# Substitutions in a minibinder for an L,D-transpeptidase domain

The starting design is a 64-residue minibinder modelled against an L,D-TPase catalytic domain-containing protein from Alphaproteobacteria. Its second helix makes most of the contacts, helped by the first helix and the connecting loop. All structures and binding outcomes here are computed, not measured.

Target sequence: MTSLSLGRRQFMAGAASLSALALAGCATTSPRITVPAAPVRHGVPADVQLMYGPVYDEPFPLRAADMSLVDPIYWRQQVIDPTGEQPGTIVVDTANRFLYHVGADGLATRYGVGIGRAGYAWSGRAHIAYKRAWPTWTPPSEMIGRQPELEPYRHGMEPGVGNPLGARTLYIHQGNVDTIYRIHGNPDERSIGQAVSSGCVRLLQQDIIHLHDAVRVGSTLVVV

Starting design: MINFKKLEGQTIEEAYEEAFEEYVKEMKEEGKDPFDPGNFYDFQQDFMYENFDDYLEWKKEQQQ

Backbone model:
């Protein structure tokens, strides 16, 4: 189902070695052309363990992420900006499952993301309308009808580690129109770098916190 | 397979109810809880985005 996600494919995938020679293959899927493979390793480097360590100074404690479950290309890192966008722009690369936050110095912070069906269904330019820490999530109550099992959600799900929006959410509008597109936290390491079954753009909790702190309301978002 | 797409002549509420019934059926067949917050959130996002323009129009009408 998801392992063939493109039929599926792309791009400026992070390393200059992606150059024109990749085009000789005419591969329809190949965002992973010559991105250096993660070394064969038995552990997660100490600096990565610290980066994704437990977070105690939040209203709800966050466990350390197990980064051995995440391909090293999806660990948060600085890269040469492949997007060509202006500093401050957020770029979601749906084909390669990266998010870039463009810096002022020709570099960008690259995050690994999980992309769901909704995340692939839309592309274009928008902006960050607002951001929230530990949001409630409220489904459209008029749609959920009178199902007893859904009553707990009718007036909003409380913040917490079980809330599907996680520790942080960025809300995306085009002009005054809510796109319903969300960039938000996610506890499951195994979803990072994957085309997952549903949802928009998901980052590990430690990553969405880092991004949320860096992003300004009004910033341009580009989804490609 | 869940048919998220609203049909011509159908209200968005009717489309939602049909998609939700299919979702519940599929989740139970897979041994998953359709009312788990993550699963239900994912269903909601898929439905709303598959019917994005109709959903936005419906939402405007709810605010009137």

Binder residues Tyr16, Phe47, Tyr55 and Trp58 gather around target Met143, while binder Tyr41 lies against target Trp137, Pro164, Leu165 and His184. The binder's Asp42 and Asp46 add polar contacts. Every residue numbered above 100 belongs to the target.

## Phe52Arg

Phe52Arg moves predicted binding upward from the starting design. In the second helix, Phe52 rests against target Thr179 and Ile180, whereas arginine only grazes Gln174 and Thr179. A long, flexible hydrogen-bond donor may suit these polar neighbours, although such light contacts do not establish the cause. This mutant becomes the current lead.

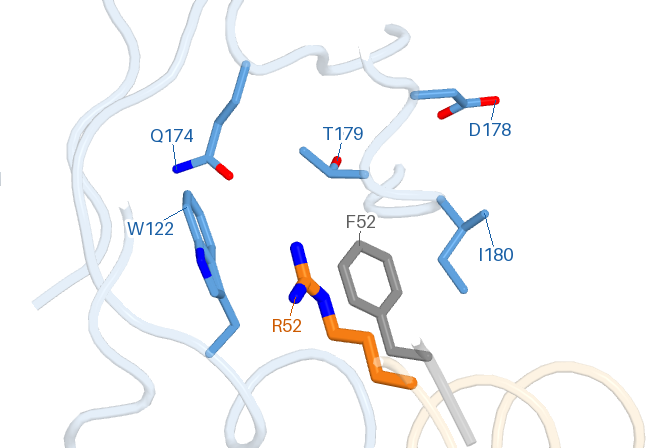
Phe52Arg near target Gln174, Thr179 and Ile180, with the old side chain gray, the new one orange and target residues blue. Only one of the repeated predictions is pictured each time, with dashes for its possible hydrogen bonds; the text follows the consensus of the predictions, so the two can differ.

## Tyr16Thr

With Tyr16Thr in place, the binder is predicted to bind far worse than the current lead. Tyr16, in the first helix, lies against target Met143 and hydrogen-bonds to its backbone. The mutant has no reliable modelled placement. Threonine keeps a hydroxyl but is probably too short to make either contact.

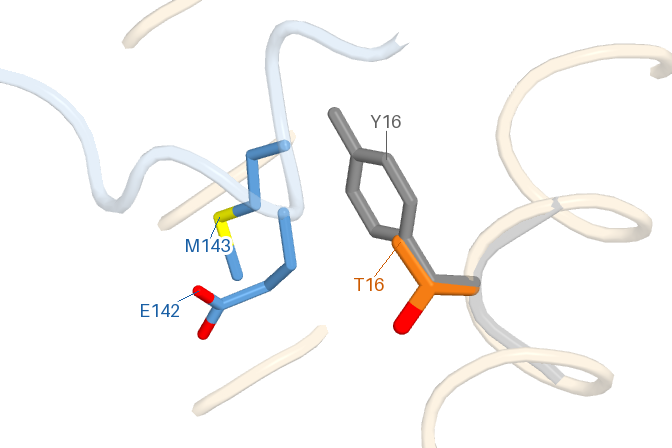
Tyr16Thr, overlaid on the earlier design's pose, beside target Glu142 and Met143.

## Arg52His

The predicted affinity of Arg52His trails that of the current lead by a wide margin. Arg52 only brushes target Gln174 and Thr179, yet the histidine mutant cannot be placed with confidence. Those sparse contacts do not explain so large a loss.

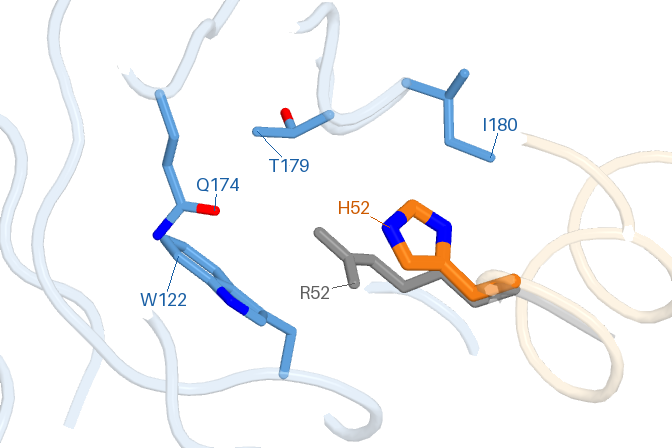
Arg52His, overlaid on the earlier design's pose, near target Gln174 and Thr179.

## Phe20Val

Phe20Val is computed to be unfavorable for binding. From the first helix, Phe20 reaches target Gln147 and Leu150, but the shorter valine reaches only Gln147. Binder Gln44 and Met48 also lose contact with target Met143, among other shifts, so the cost may extend beyond the missing ring. The current lead keeps Phe20.

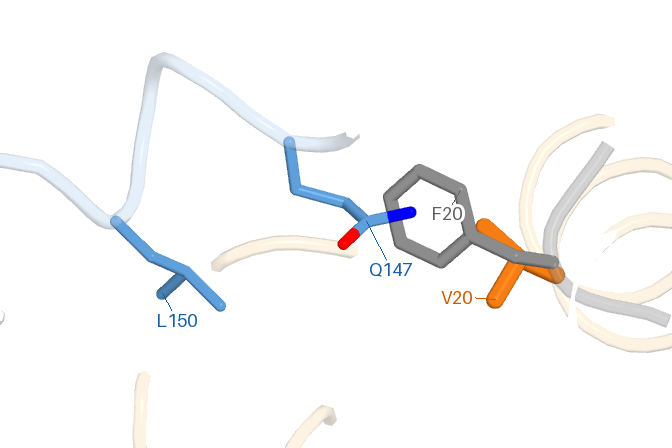
Phe20Val beside target Gln147 and Leu150.

## Tyr49Met

For Tyr49Met, the predicted result is a gain in binding over the current lead. Tyr49, in the second helix, contacts target Ala118, Ala121, Ile180, Tyr181 and Cys200 and makes hydrogen bonds to the target backbone. Methionine gives up those bonds and settles among Ala118, Trp122, Ile180 and Tyr181. A flexible, nonpolar chain may fit this hydrophobic patch better than a rigid ring.

Elsewhere, binder Gln45 gains a hydrogen bond to the backbone of target Ile180, while Tyr41 loses its bond to His184. The current lead now carries both Phe52Arg and Tyr49Met.

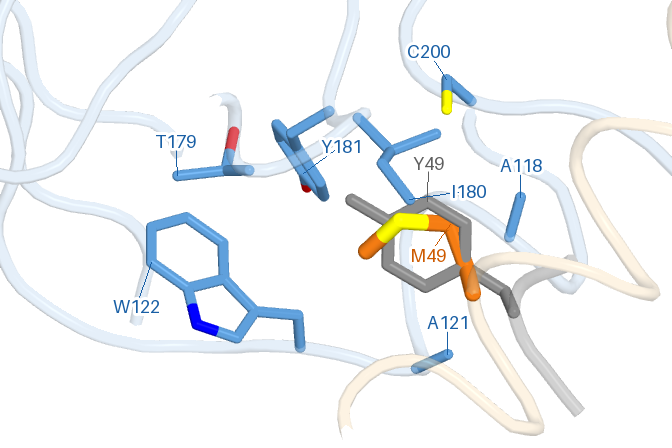
Tyr49Met among target Ala118, Trp122, Ile180 and Tyr181.

## Tyr41Arg

Tyr41Arg sends predicted binding sharply downward from the current lead. Early in the second helix, the tyrosine ring nestles against target Trp137, Pro164, Leu165 and His184. With arginine, no dependable pose emerges, plausibly because this largely nonpolar site accommodates a ring much better than a charge.

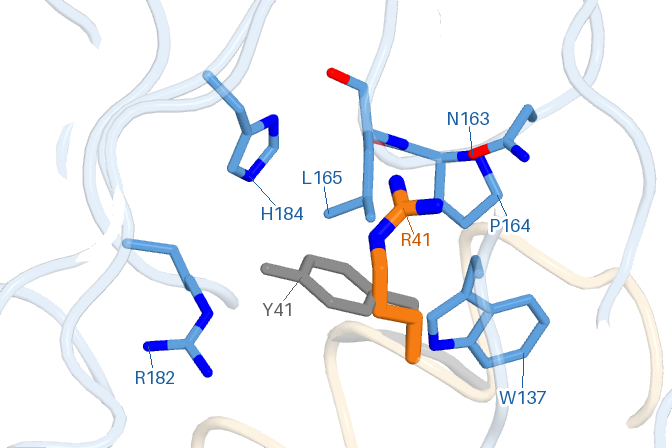
Tyr41Arg, overlaid on the earlier design's pose, among target Trp137, Pro164, Leu165 and His184.

## Gln45Phe

With Gln45Phe in place, the binder is expected to bind worse than the current lead. Gln45, in the second helix, touches target Cys200 and hydrogen-bonds to the Ile180 backbone. Phenylalanine contacts Ile180 and Arg182 but has no amide to make that bond, and its packing apparently does not compensate.

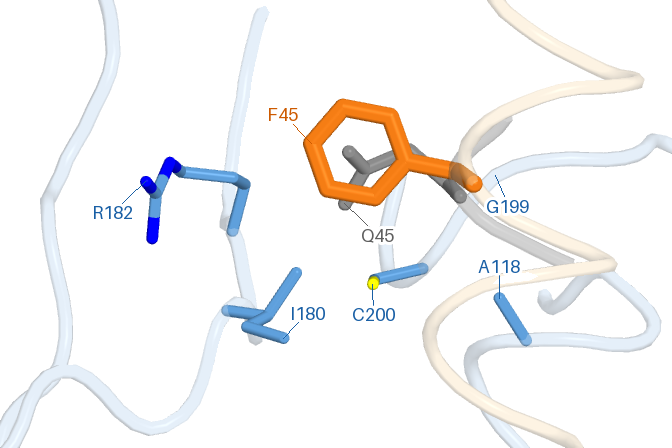
Gln45Phe near target Ile180, Arg182 and Cys200.

## Glu50Tyr

The modelled affinity of Glu50Tyr roughly equals that of the current lead. Glu50, in the second helix, forms a salt bridge with target Arg117, whereas tyrosine lies against Arg117 and Ala121. Binder Asp46 takes up a salt bridge with Arg117, which may offset the lost one. The substitution is not carried forward.

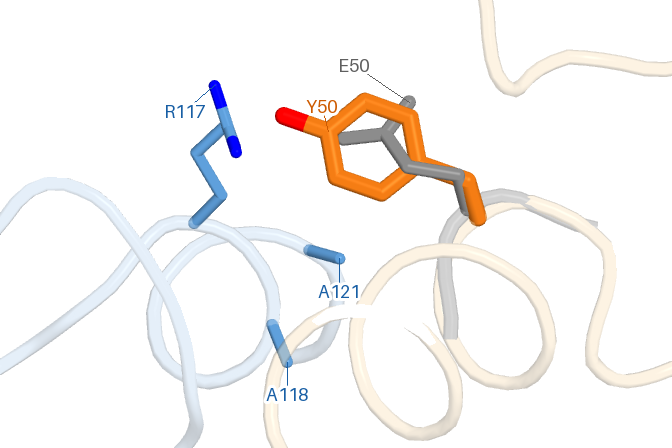
Glu50Tyr beside target Arg117, Ala118 and Ala121.

## Met49Phe

Met49Phe is predicted to be unfavorable relative to the current lead. Phenylalanine gains target Ala121 and Cys200 but loses Trp122, reproducing the packing of the tyrosine that methionine replaced. Binder Asp42 and Asp46 also lose contacts with target Gly199. Both rings rank below methionine, suggesting that shape or flexibility matters here beyond simply removing a hydroxyl.

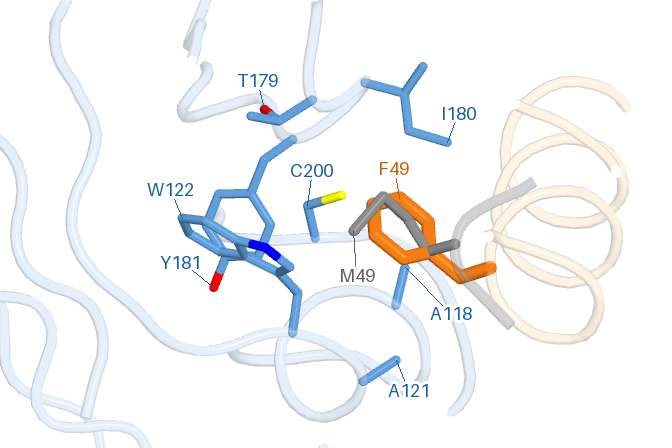
Met49Phe among target Ala121, Trp122, Tyr181 and Cys200.

## Phe35Val

For Phe35Val, the computed result is approximate parity with the current lead. Phe35, in the connecting loop, touches target Glu149 and Leu150, and valine retains only Glu149. The ring's reach to Leu150 therefore seems dispensable, but the current lead stays unchanged.

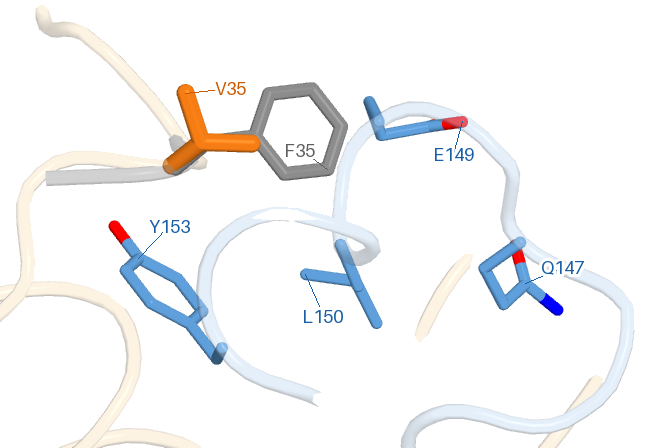
Phe35Val beside target Glu149 and Leu150.

## Arg52Tyr

Arg52Tyr shifts predicted binding steeply downward. In the current lead, which now includes Met49, Arg52 is more closely engaged than before: it lies against target Trp122 and Thr179 and hydrogen-bonds to Gln174 and the Thr179 backbone. The tyrosine mutant yields no trustworthy pose. A stiff ring with a single hydroxyl probably cannot reproduce arginine's bonding geometry.

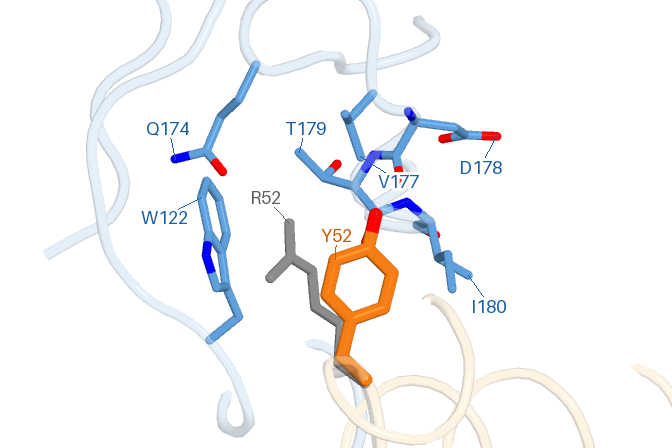
Arg52Tyr, overlaid on the earlier design's pose, near target Trp122, Gln174 and Thr179.

## Phe4Asp

With Phe4Asp in place, the binder is predicted to bind about as well as the current lead. In the N-terminal loop, a ring resting on target Arg117 gives way to a carboxylate that forms a salt bridge with it. Binder Asp46 also pairs with Arg117. Charge pairing appears to balance the lost packing, and Phe4 is retained.

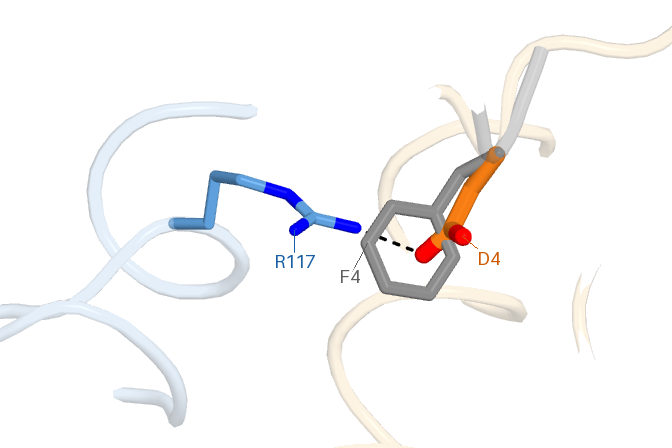
Phe4Asp beside target Arg117.

## Phe20Thr

The predicted affinity of Phe20Thr is about level with that of the current lead, which is kept. Phe20 now contacts only target Gln147, and threonine does the same. Unlike the earlier valine mutant, this one has no Leu150 contact to lose at position 20, which may explain why similarly sized side chains fare differently.

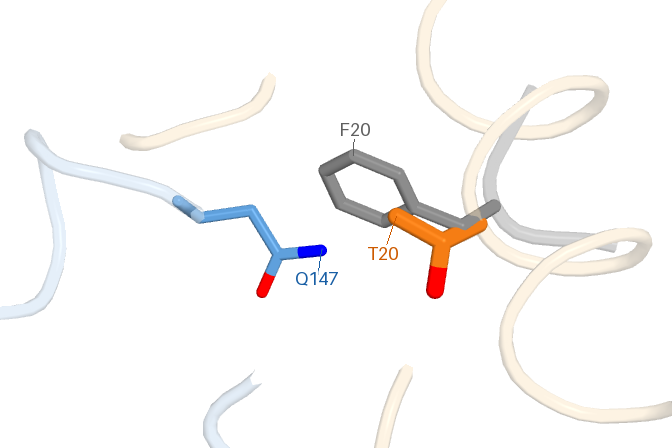
Phe20Thr beside target Gln147.

## Lys59Met

Lys59Met has essentially no effect on computed binding. Lys59, late in the second helix, forms a salt bridge with target Glu142, while methionine finds no lasting partner. The bridge may contribute little, or new contacts from binder Glu13 and Tyr16 to target Arg146 may compensate. The current lead keeps lysine.

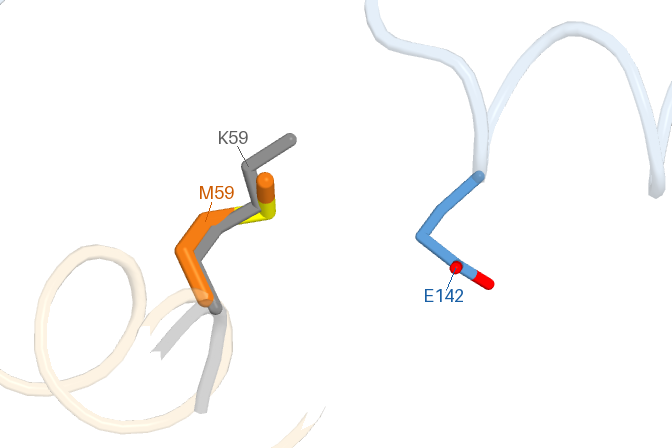
Lys59Met near target Glu142.

## Phe47Gly

For Phe47Gly, the predicted result is a large loss relative to the current lead. Phe47 presses against target Met143, and without it the binder's position is uncertain. Glycine removes a hydrophobic contact and may also destabilize the second helix, two effects that this mutant cannot separate.

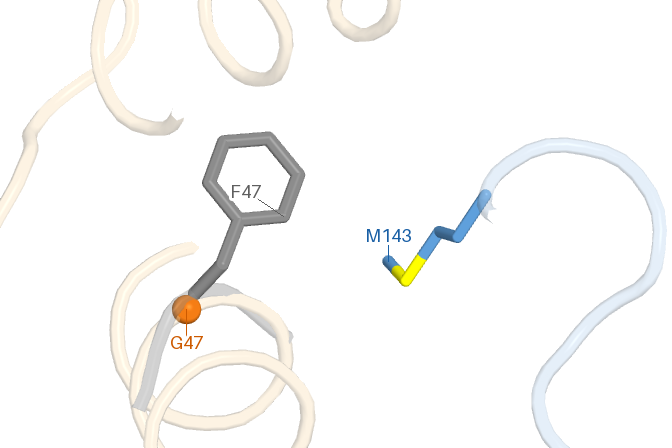
Phe47Gly, overlaid on the earlier design's pose, beside target Met143.

## Phe20Asn

Phe20Asn leaves predicted binding about where it is in the current lead. Asparagine preserves the contact with target Gln147, as threonine does, suggesting that a small polar side chain suffices next to this polar partner. The substitution is not adopted.

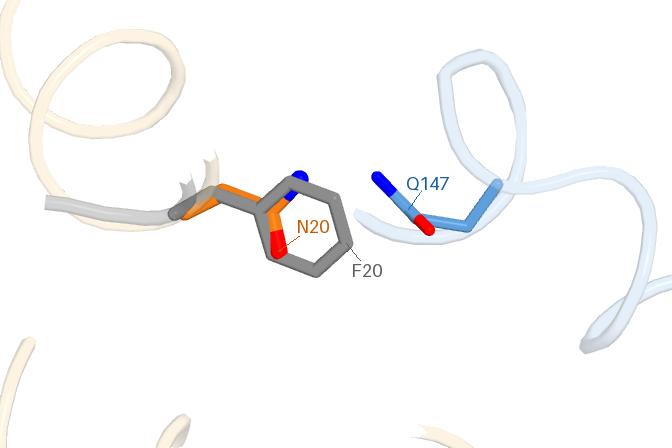
Phe20Asn beside target Gln147.

## Arg52Leu

With Arg52Leu in place, the binder is expected to bind far worse than the current lead. No convincing pose is found. Leucine cannot supply arginine's hydrogen bonds to target Gln174 and the Thr179 backbone. That is probably only part of the reason, since the starting design takes up a pose with nonpolar phenylalanine here.

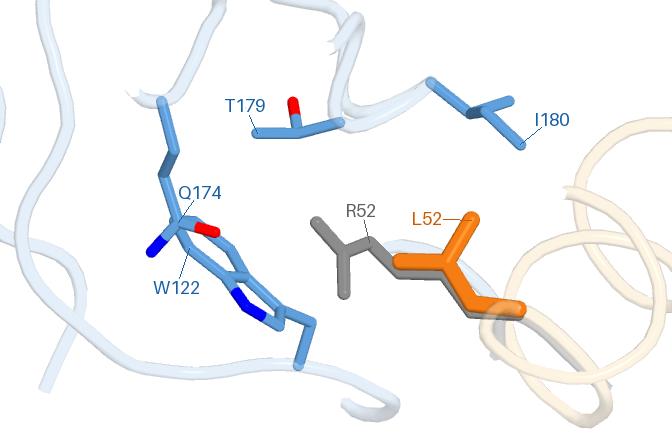
Arg52Leu, overlaid on the earlier design's pose, near target Trp122, Gln174 and Thr179.

## The design with Tyr49Met and Phe52Arg

The best design overall carries Tyr49Met and Phe52Arg. Its predicted binding is far better than that of the starting design, and its interface is modelled with confidence.

Final design: MINFKKLEGQTIEEAYEEAFEEYVKEMKEEGKDPFDPGNFYDFQQDFMMENRDDYLEWKKEQQQ

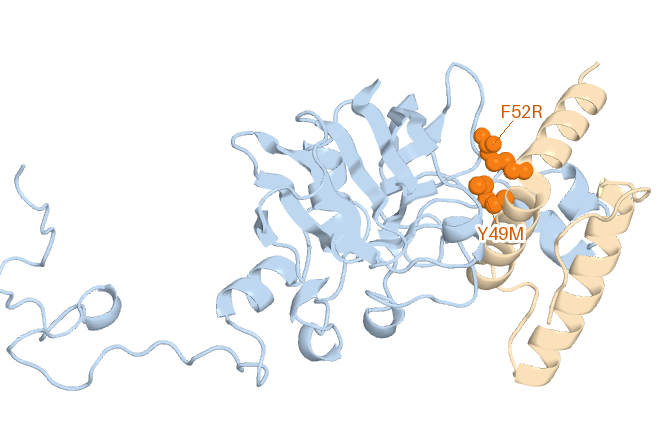
The whole final complex, with the target pale blue, the binder pale orange, and binder Met49 and Arg52 as orange spheres.

## What the target wants from a binder

The predictions favor a helix that combines hydrophobic packing with well-placed hydrogen bonds. At binder position 49, flexible methionine is preferred to tyrosine or phenylalanine against target Ala118, Trp122, Ile180 and Tyr181. At position 52, near target Gln174 and Thr179, arginine outranks phenylalanine and far outranks histidine, tyrosine and leucine.

They also favor keeping the binder's aromatic Tyr16 and Phe47 against target Met143, Tyr41 against Trp137 and its neighbours, and the Gln45 amide within reach of the Ile180 backbone. Each of these preferences rests on a single substitution. Binder Asp42 and Asp46 make polar contacts with target Arg202 and Ser198, but their importance is untested.

Binder positions 4, 35, 50 and 59 tolerate the replacements tried. Position 20 accepts threonine or asparagine, although valine lowers predicted binding in an earlier lead. The changes to avoid, by these predictions, are shrinking the rings at 16 and 47, placing arginine at 41, putting a ring at 45 or 49, and giving up arginine at 52.